Q: What surface of the YdhG-like domain-containing protein from Oceanospirillaceae does this antibody Fv cover?

A: A largely helical patch, where phenylalanines and leucines lie among acidic and polar side chains. All the structures and binding outcomes here are predicted, not measured.

Q: The target sequence is: MSDSWKPVTYVQLINLMSHNESQLEESFRPFWNAIRLPAAELWQQHPWGNEGCGFWVLATAGRHCIYYNDLTEGFSVGQFERWGHIINYQKSKAGLQHAIDSLLQQEPLTESA

The starting Fv, numbered sequentially along each chain, is: VH: QVQLVQSGAEVKKPGASVKVSCKASGYNLTFGVLHWVRQAPGQGLEWMGYILPLFGFTNYHQNFKDRVTMTRDTSISTAYMELSRLRSDDTAVYYCARLILRLGRIVGFDPWGQGTTVTVSS VL: DIVMSQSPSSLSASVGDRVTITCKSSQSLYDSDSGLNKLAWYQQKPGKSPKLLIYWADNLQSGVPDRFSGSGSGTDFTLTISSLQPEDFATYYCQQVRFGFTFGQGTKLEIK

Backbone model:
């Protein structure tokens, strides 16, 4: 018995992706095309999800993923060890280009972080 | 300070391969984008491609894609560019250069390595 | 590939002169999504690697003297040196960074 958010619909996601993909730096588009999933996947996120809740994962590279965070209305970089489960997720209000830039410029987490 | 230090000059025969190294210091090579650019004697700068060291992803200019291989070894902060099936017109100075981003947007290349002269002659 | 053309190919000038070098691209370098003109300028002295001078058409890179300036938008860009110094004799390159990474052919600035 808790309020839970719902992810955007698949149609809403496609519209968000189409807009954000049109804004990508052209020099990074080959990289995006290489890491983008054939179709976005809804990965469940405890404890925010009731039935059907999660974040839309758009791309994976190594143990990192790019997903849409409906709570902050932005694209974010996350990590995973098991397919379908995001760990160490980040808040973001940024567009897809910023998420790709963050992925390209990822620094190892410090122990104090 | 950020520096890129390249391997020494090479003399090769046509048909051989050359592998140029680029060692980074003052920043973590793993994170970022490293470019390779060449300059034939008396000529301008020619972009060859880039590598994303974290993932090993490469994007090559069409003119080189069949002969160039860009790799890295992040444990020793070193990137590599290998050009195969050398021809006399591959004689050039080869540079590595770091891509600069500001606010998520491409700025240009800074710094550049000191360059590696590759001479291809029969 | 996008074509980048510089003019002149070479020029001679004296210390203290005002120098202008132009760069034209075959496609607009203005990116409406970022609001930026995606053009850089480099200086290359003989036997040395290039040095970034100007980015986004008119932004001065840190450590570059303020006698260097950039201007232009879209397809037409200009590098200006307001009062030429002895250390400014070099070859200058423009580079587009909107659609890949294409350099102009260079402009050699020589002592008169």
């Amino acid at each position: 018995m808790s309020d839970s958010w719902k992810p955007v619909t698949y149609v809403q996601l496609i519209n968000l992706m189409s807009h954000n993909e049109s804004q990508l730096e052209e020099s990074f588009r080959p990289f995006w095309n290489a890491i983008r999933l054939p179709a976005a996947e809804l990965w469940q996120q405890h404890p925010w999800g009731n039935e059907g809740c999660g974040f839309w994962v758009l791309a994976t590279a190594g143990r990192h993923c790019i997903y849409y965070n409906d709570l902050t209305e932005g694209f974010s970089v996350g990590q995973f060890e098991r397919w379908g489960h995001i760990i160490n997720y980040q808040k973001s209000k940024a567009g897809l280009q910023h998420a790709i830039d963050s992925l390209l410029q990822q620094e190892p987490l410090t122990e104090s972080a | 300070q950020v520096q890129l230090v390249q391997s020494g000059a090479e003399v090769k025969k046509p048909g051989a391969s050359v592998k140029v190294s680029c060692k980074a210091s003052g920043y973590n090579l793993t994170f970022g984008v490293l470019h390779w650019v060449r300059q034939a004697p008396g000529q301008g700068l020619e972009w060859m491609g880039y590598i994303l060291p974290l993932f090993g992803f490469t994007n090559y200019h069409q003119n080189f894609k069949d002969r160039v291989t860009m790799t890295r070894d992040t444990s020793i902060s070193t990137a590599y560019m290998e050009l195969s099936r050398l021809r006399s017109d591959d004689t050039a100075v080869y540079y590595c250069a770091r891509l600069i981003l500001r606010l998520g947007r491409i700025v240009g290349f800074d710094p550049w390595g000191q360059g590696t002269t590759v001479t291809v002659s029969s | 590939d996008i074509v980048m053309s510089q003019s002149p190919s070479s020029l001679s000038a004296s210390v203290g002169d005002r120098v202008t070098i132009t760069c034209k691209s075959s496609q607009s370098l203005y990116d409406s999504d970022s609001g930026l003109n995606k053009l850089a300028w480099y200086q290359q002295k003989p036997g040395k690697s290039p040095k970034l001078l100007i980015y986004w058409a008119d932004n001065l890179q840190s450590g570059v003297p303020d006698r260097f300036s950039g201007s232009g938008s879209g397809t037409d860009f200009t590098l200006t040196i307001s009062s030429l110094q002895p250390e400014d004799f070099a070859t200058y390159y423009c580079q587009q960074v909107r659609f890949g990474f294409t350099f102009g052919q260079g402009t050699k600035l020589e002592i008169k």

Each candidate is built on and compared with the best design so far, the reference. How is binding affected by heavy Asn28 to Ser, heavy Ile106 to Phe and light Phe101 to Ser?

A: Very negatively, in the prediction. In the reference, heavy Ile106 rests against target Glu25 and Phe28, light Phe101 meets target Ser27, and heavy Asn28 has no steady partner. The candidate cannot be placed reliably, and no single swap can be blamed.

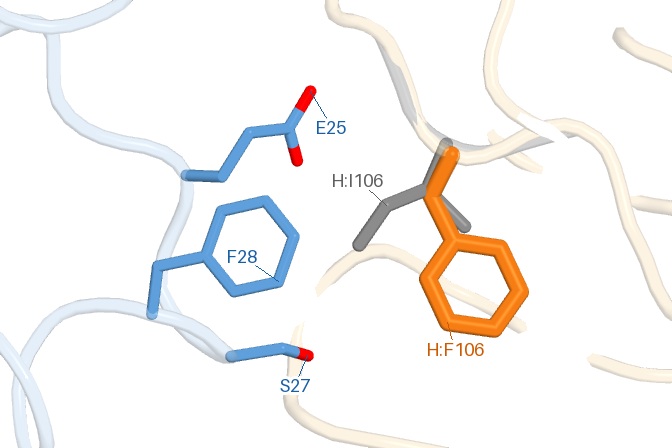
Heavy Ile106 to Phe, overlaid on the reference pose near target Glu25, Ser27 and Phe28, with the old side chain gray, the new orange and the target blue. The close-ups each come from a single predicted structure, whose polar contacts are dashed; the description keeps to bonds found in a majority of the models.

Q: Should I expect heavy Leu52 to Tyr to boost binding?

A: No, expect a steep decline. The leucine nestles against target Phe31 and Leu104, while tyrosine yields no dependable pose. Its larger, polar-tipped ring may not fit that hydrophobic spot.

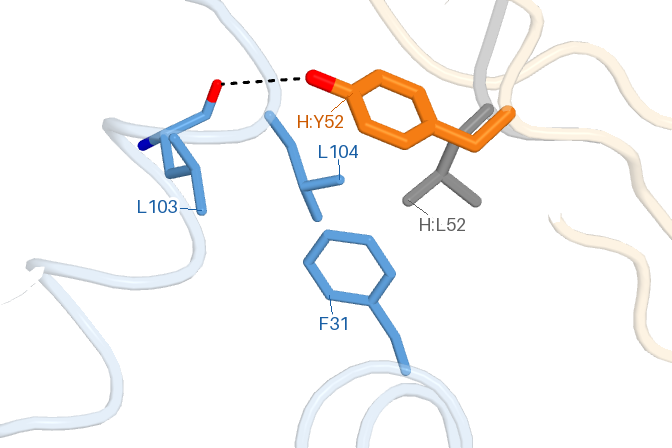
Heavy Leu52 to Tyr, beside target Phe31, Leu103 and Leu104.

Q: Would heavy Phe31 to Asn, heavy Phe55 to Ser and light Val97 to His be a step backward?

A: Yes, predicted binding worsens sharply, and the placement becomes uncertain. Heavy Phe31 ordinarily lies against target Gln105 and Gln106, heavy Phe55 covers target Phe31, Ala61 and Leu103, and light Val97 only grazes the surface. Losing aromatic packing is a plausible cause, though the swaps are not separated.

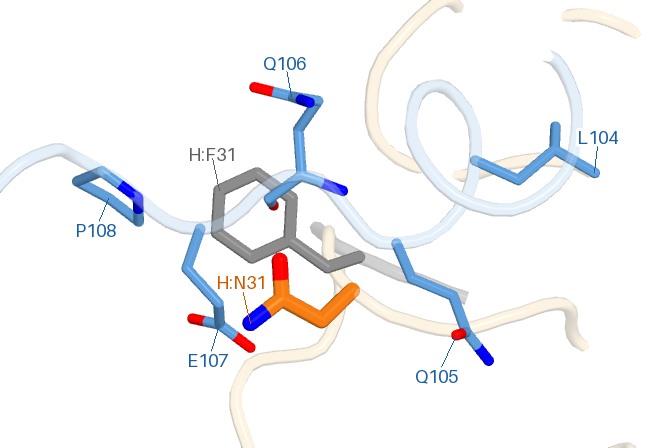
Heavy Phe31 to Asn, overlaid on the reference pose near target Gln105, Gln106 and Glu107.

Q: Summarise the binding consequence of heavy Leu54 to Lys.

A: Enhanced binding is predicted, and this becomes the reference. Leucine only brushes target Leu103 and Gln106, whereas lysine hydrogen-bonds to the backbone of that Leu103. The bond seems to outweigh a lost contact between heavy Leu101 and target Gln105.

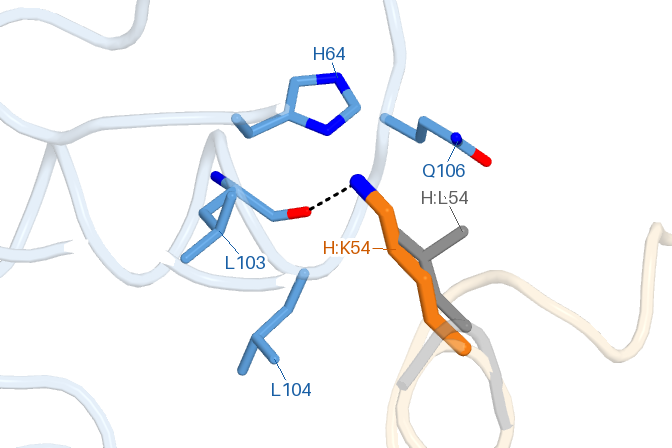
Heavy Leu54 to Lys, beside target His64, Leu103 and Gln106.

Q: How is binding affected by heavy Lys54 to Gln, heavy Ile106 to Val and light Gly100 to Arg?

A: It is predicted to fall steeply, with no trustworthy pose. The swaps replace the lysine that bonds to target Leu103, shorten a side chain lying on target Glu25 and Phe28, and add bulk near target Ser27. Any of these could contribute.

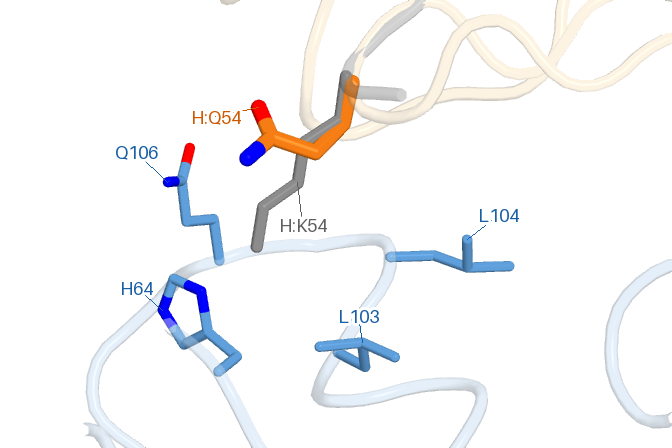
Heavy Lys54 to Gln, overlaid on the reference pose near target Leu103 and Gln106.

Q: Should I expect a boost from light Val97 to Lys?

A: No, expect a decline. Valine skims target Glu25, and lysine merely skims Glu25 and Ser27, forming no salt bridge. These faint contacts do not explain the loss.

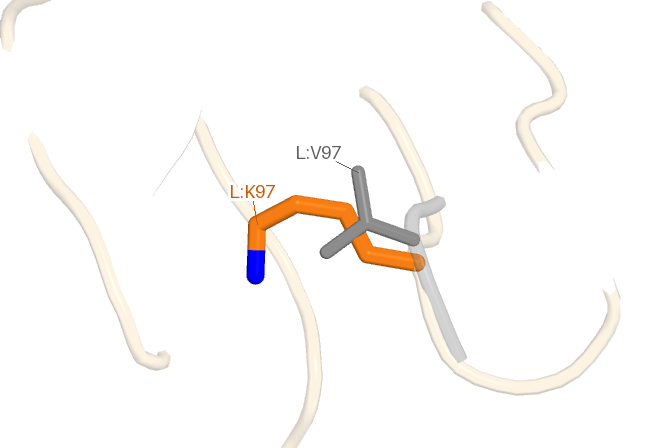
Light Val97 to Lys, with no target residue close enough to be drawn.

Q: Would heavy Phe31 to Leu, heavy Val33 to Met and light Lys38 to Ile set the binder back?

A: Yes, modelled binding is far worse. In the reference, heavy Phe31 meets target Gln105 and Gln106, heavy Val33 touches target Phe28, and light Lys38 forms a salt bridge with target Glu25. The candidate has no reliable pose. Isoleucine cannot keep that bridge, but the other swaps may matter too.

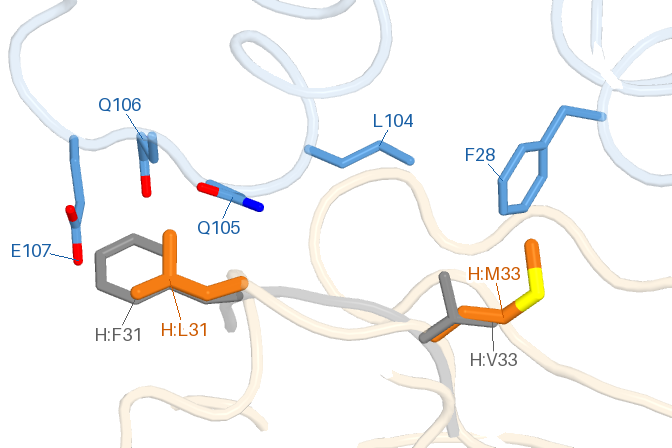
Heavy Phe31 to Leu and Val33 to Met, overlaid on the reference pose near target Phe28, Leu104 and Gln105.

Q: Sum up what heavy Gly104 to Ala does to binding.

A: It greatly enhances predicted binding, giving a new reference. The backbone hydrogen bond to target Gln97 stays, and alanine adds packing against target Gln97, His98 and Asp101. Its methyl group probably fills a small gap beside the helix and may also steady the loop.

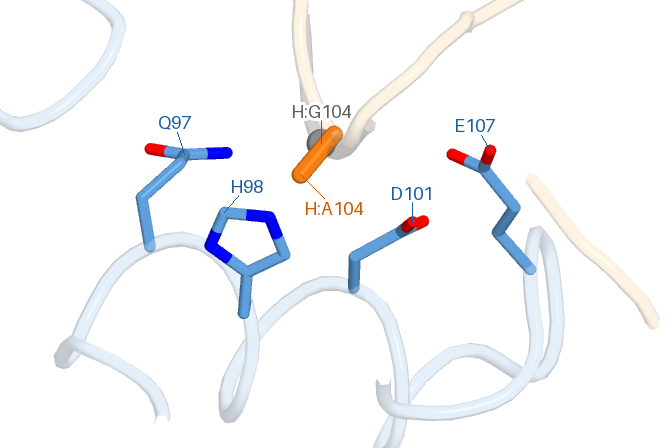
Heavy Gly104 to Ala, beside target Gln97, His98 and Asp101.

Q: How does binding respond to heavy Phe31 to Arg, heavy Leu52 to Ile and light Asp33 to Ala?

A: Positively, by prediction, and all three swaps join the reference. Arginine keeps the contact with target Gln105 and adds a salt bridge to target Glu107. Isoleucine still sits against target Phe31 and Leu104, and alanine, like the aspartate, against target Gln23. Elsewhere, heavy Arg105 gains contact with target Gln97, while light Asp31 comes near the like-charged target Glu25. The new bridge is an appealing explanation, but no candidate isolates it.

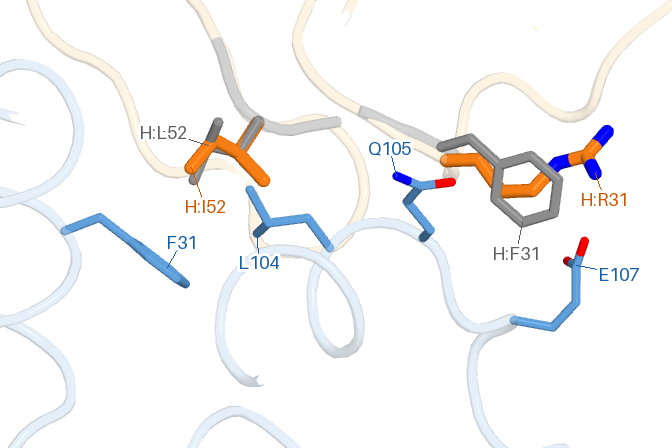
Heavy Phe31 to Arg and Leu52 to Ile, beside target Phe31, Leu104, Gln105 and Glu107.

Q: Is heavy Arg105 to Asn likely to boost binding?

A: No, expect a large decline. Arginine forms a salt bridge with target Glu25, hydrogen-bonds to the backbone of target Gln23 and leans on target Gln97. Asparagine hardly reaches Glu25, and heavy Ala104 also loses its bond to Gln97. Both length and positive charge appear to matter here.

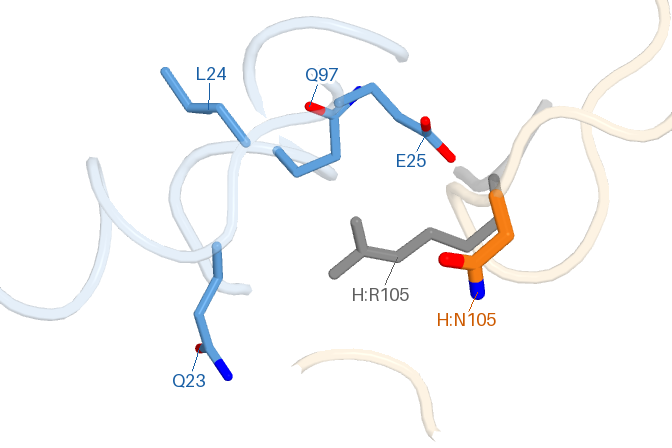
Heavy Arg105 to Asn, beside target Gln23, Glu25 and Gln97.

Q: Would heavy Leu103 to Asn, light Ala33 to Gly and light Phe99 to Tyr be a step backward?

A: No, the prediction is more like standing still, so the reference stays. Either residue at heavy 103 only grazes target His98, glycine loosens the contact with target Gln23, and tyrosine lies against target Glu26 as phenylalanine does.

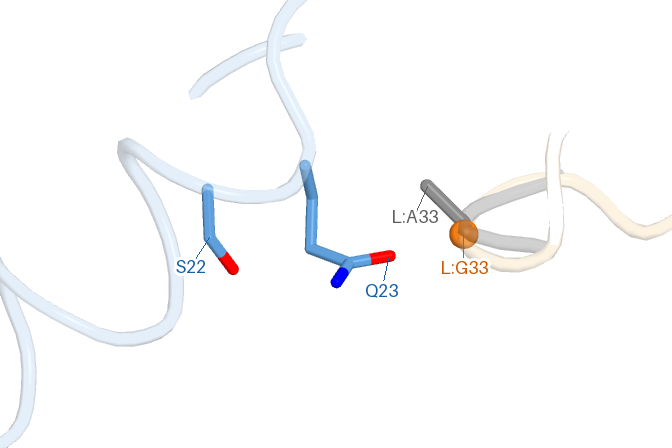
Light Ala33 to Gly, beside target Ser22 and Gln23.

Q: Summarise the consequence of heavy Ile106 to Phe alone.

A: Predicted binding is essentially unaltered, and isoleucine stays. Phenylalanine keeps the backbone bond to target Glu25 and the packing against Glu25 and Phe28, and also reaches target Ser27. However, heavy Leu99 no longer rests on Phe28, nor heavy Arg105 on Glu25, so the changes may cancel. This suggests that the first candidate's decline involves its serine swaps, alone or in combination with this one.

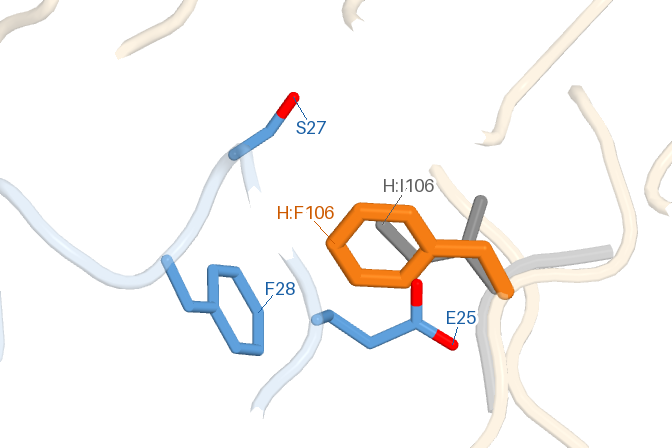
Heavy Ile106 to Phe, beside target Glu25, Ser27 and Phe28.

Q: Should I expect heavy Leu103 to Arg to strengthen binding?

A: No, expect little change, and the reference holds. Both side chains merely brush target His98, so the added charge apparently finds no partner.

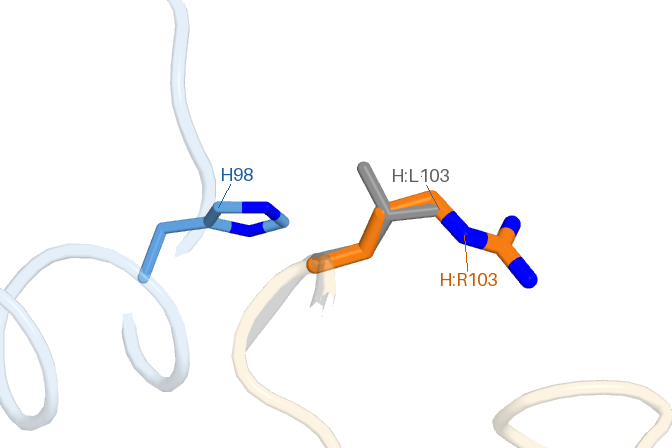
Heavy Leu103 to Arg, beside target His98.

Q: Would light Ala33 to Tyr lose ground?

A: No, computed binding stays about level, and alanine is retained. Tyrosine extends the contact from target Gln23 to Ser22, and light Asp31 no longer sits near target Glu25, without evident benefit.

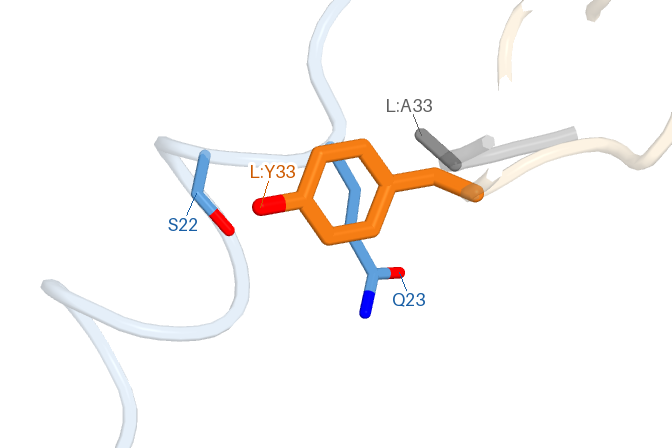
Light Ala33 to Tyr, beside target Ser22 and Gln23.

Q: Which design comes out best overall?

A: The one carrying heavy Phe31 to Arg, Leu52 to Ile, Leu54 to Lys and Gly104 to Ala, plus light Asp33 to Ala. It is predicted to bind far better than the start, with a confidently modelled interface.

Its sequence is: VH: QVQLVQSGAEVKKPGASVKVSCKASGYNLTRGVLHWVRQAPGQGLEWMGYIIPKFGFTNYHQNFKDRVTMTRDTSISTAYMELSRLRSDDTAVYYCARLILRLARIVGFDPWGQGTTVTVSS VL: DIVMSQSPSSLSASVGDRVTITCKSSQSLYDSASGLNKLAWYQQKPGKSPKLLIYWADNLQSGVPDRFSGSGSGTDFTLTISSLQPEDFATYYCQQVRFGFTFGQGTKLEIK

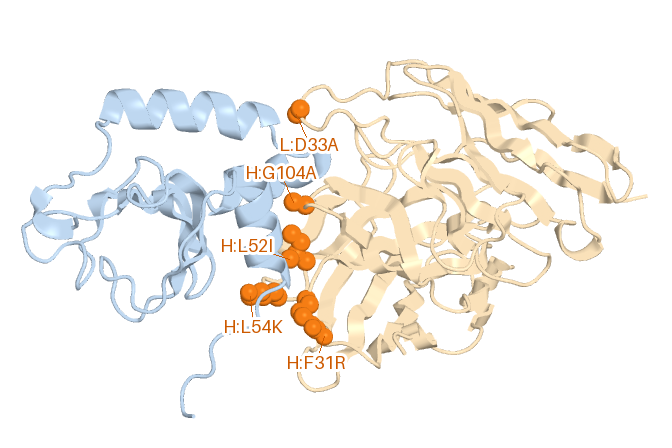
The whole final complex, with the target pale blue, the binder pale orange and side chains that differ from the start as orange spheres.

Q: What does this target want from a binder?

A: The predictions favor hydrophobic cover for target Phe28, Phe31 and Leu104: leucine or isoleucine at heavy 52, phenylalanines at heavy 55 and 57, and isoleucine or phenylalanine at heavy 106. They prefer alanine to glycine at heavy 104, against the helix.

Around that core, they favor long, positive side chains with definite partners: heavy Arg105 for target Glu25 and heavy Lys54 for the backbone of target Leu103. Light Lys38 and heavy Arg31, pairing with target Glu25 and Glu107 respectively, fit this pattern, though neither is changed alone.

They disfavor tyrosine at heavy 52, a short neutral residue at heavy 105 and lysine at light 97. Heavy 103 and light 33 appear tolerant, with little predicted gain from further swaps.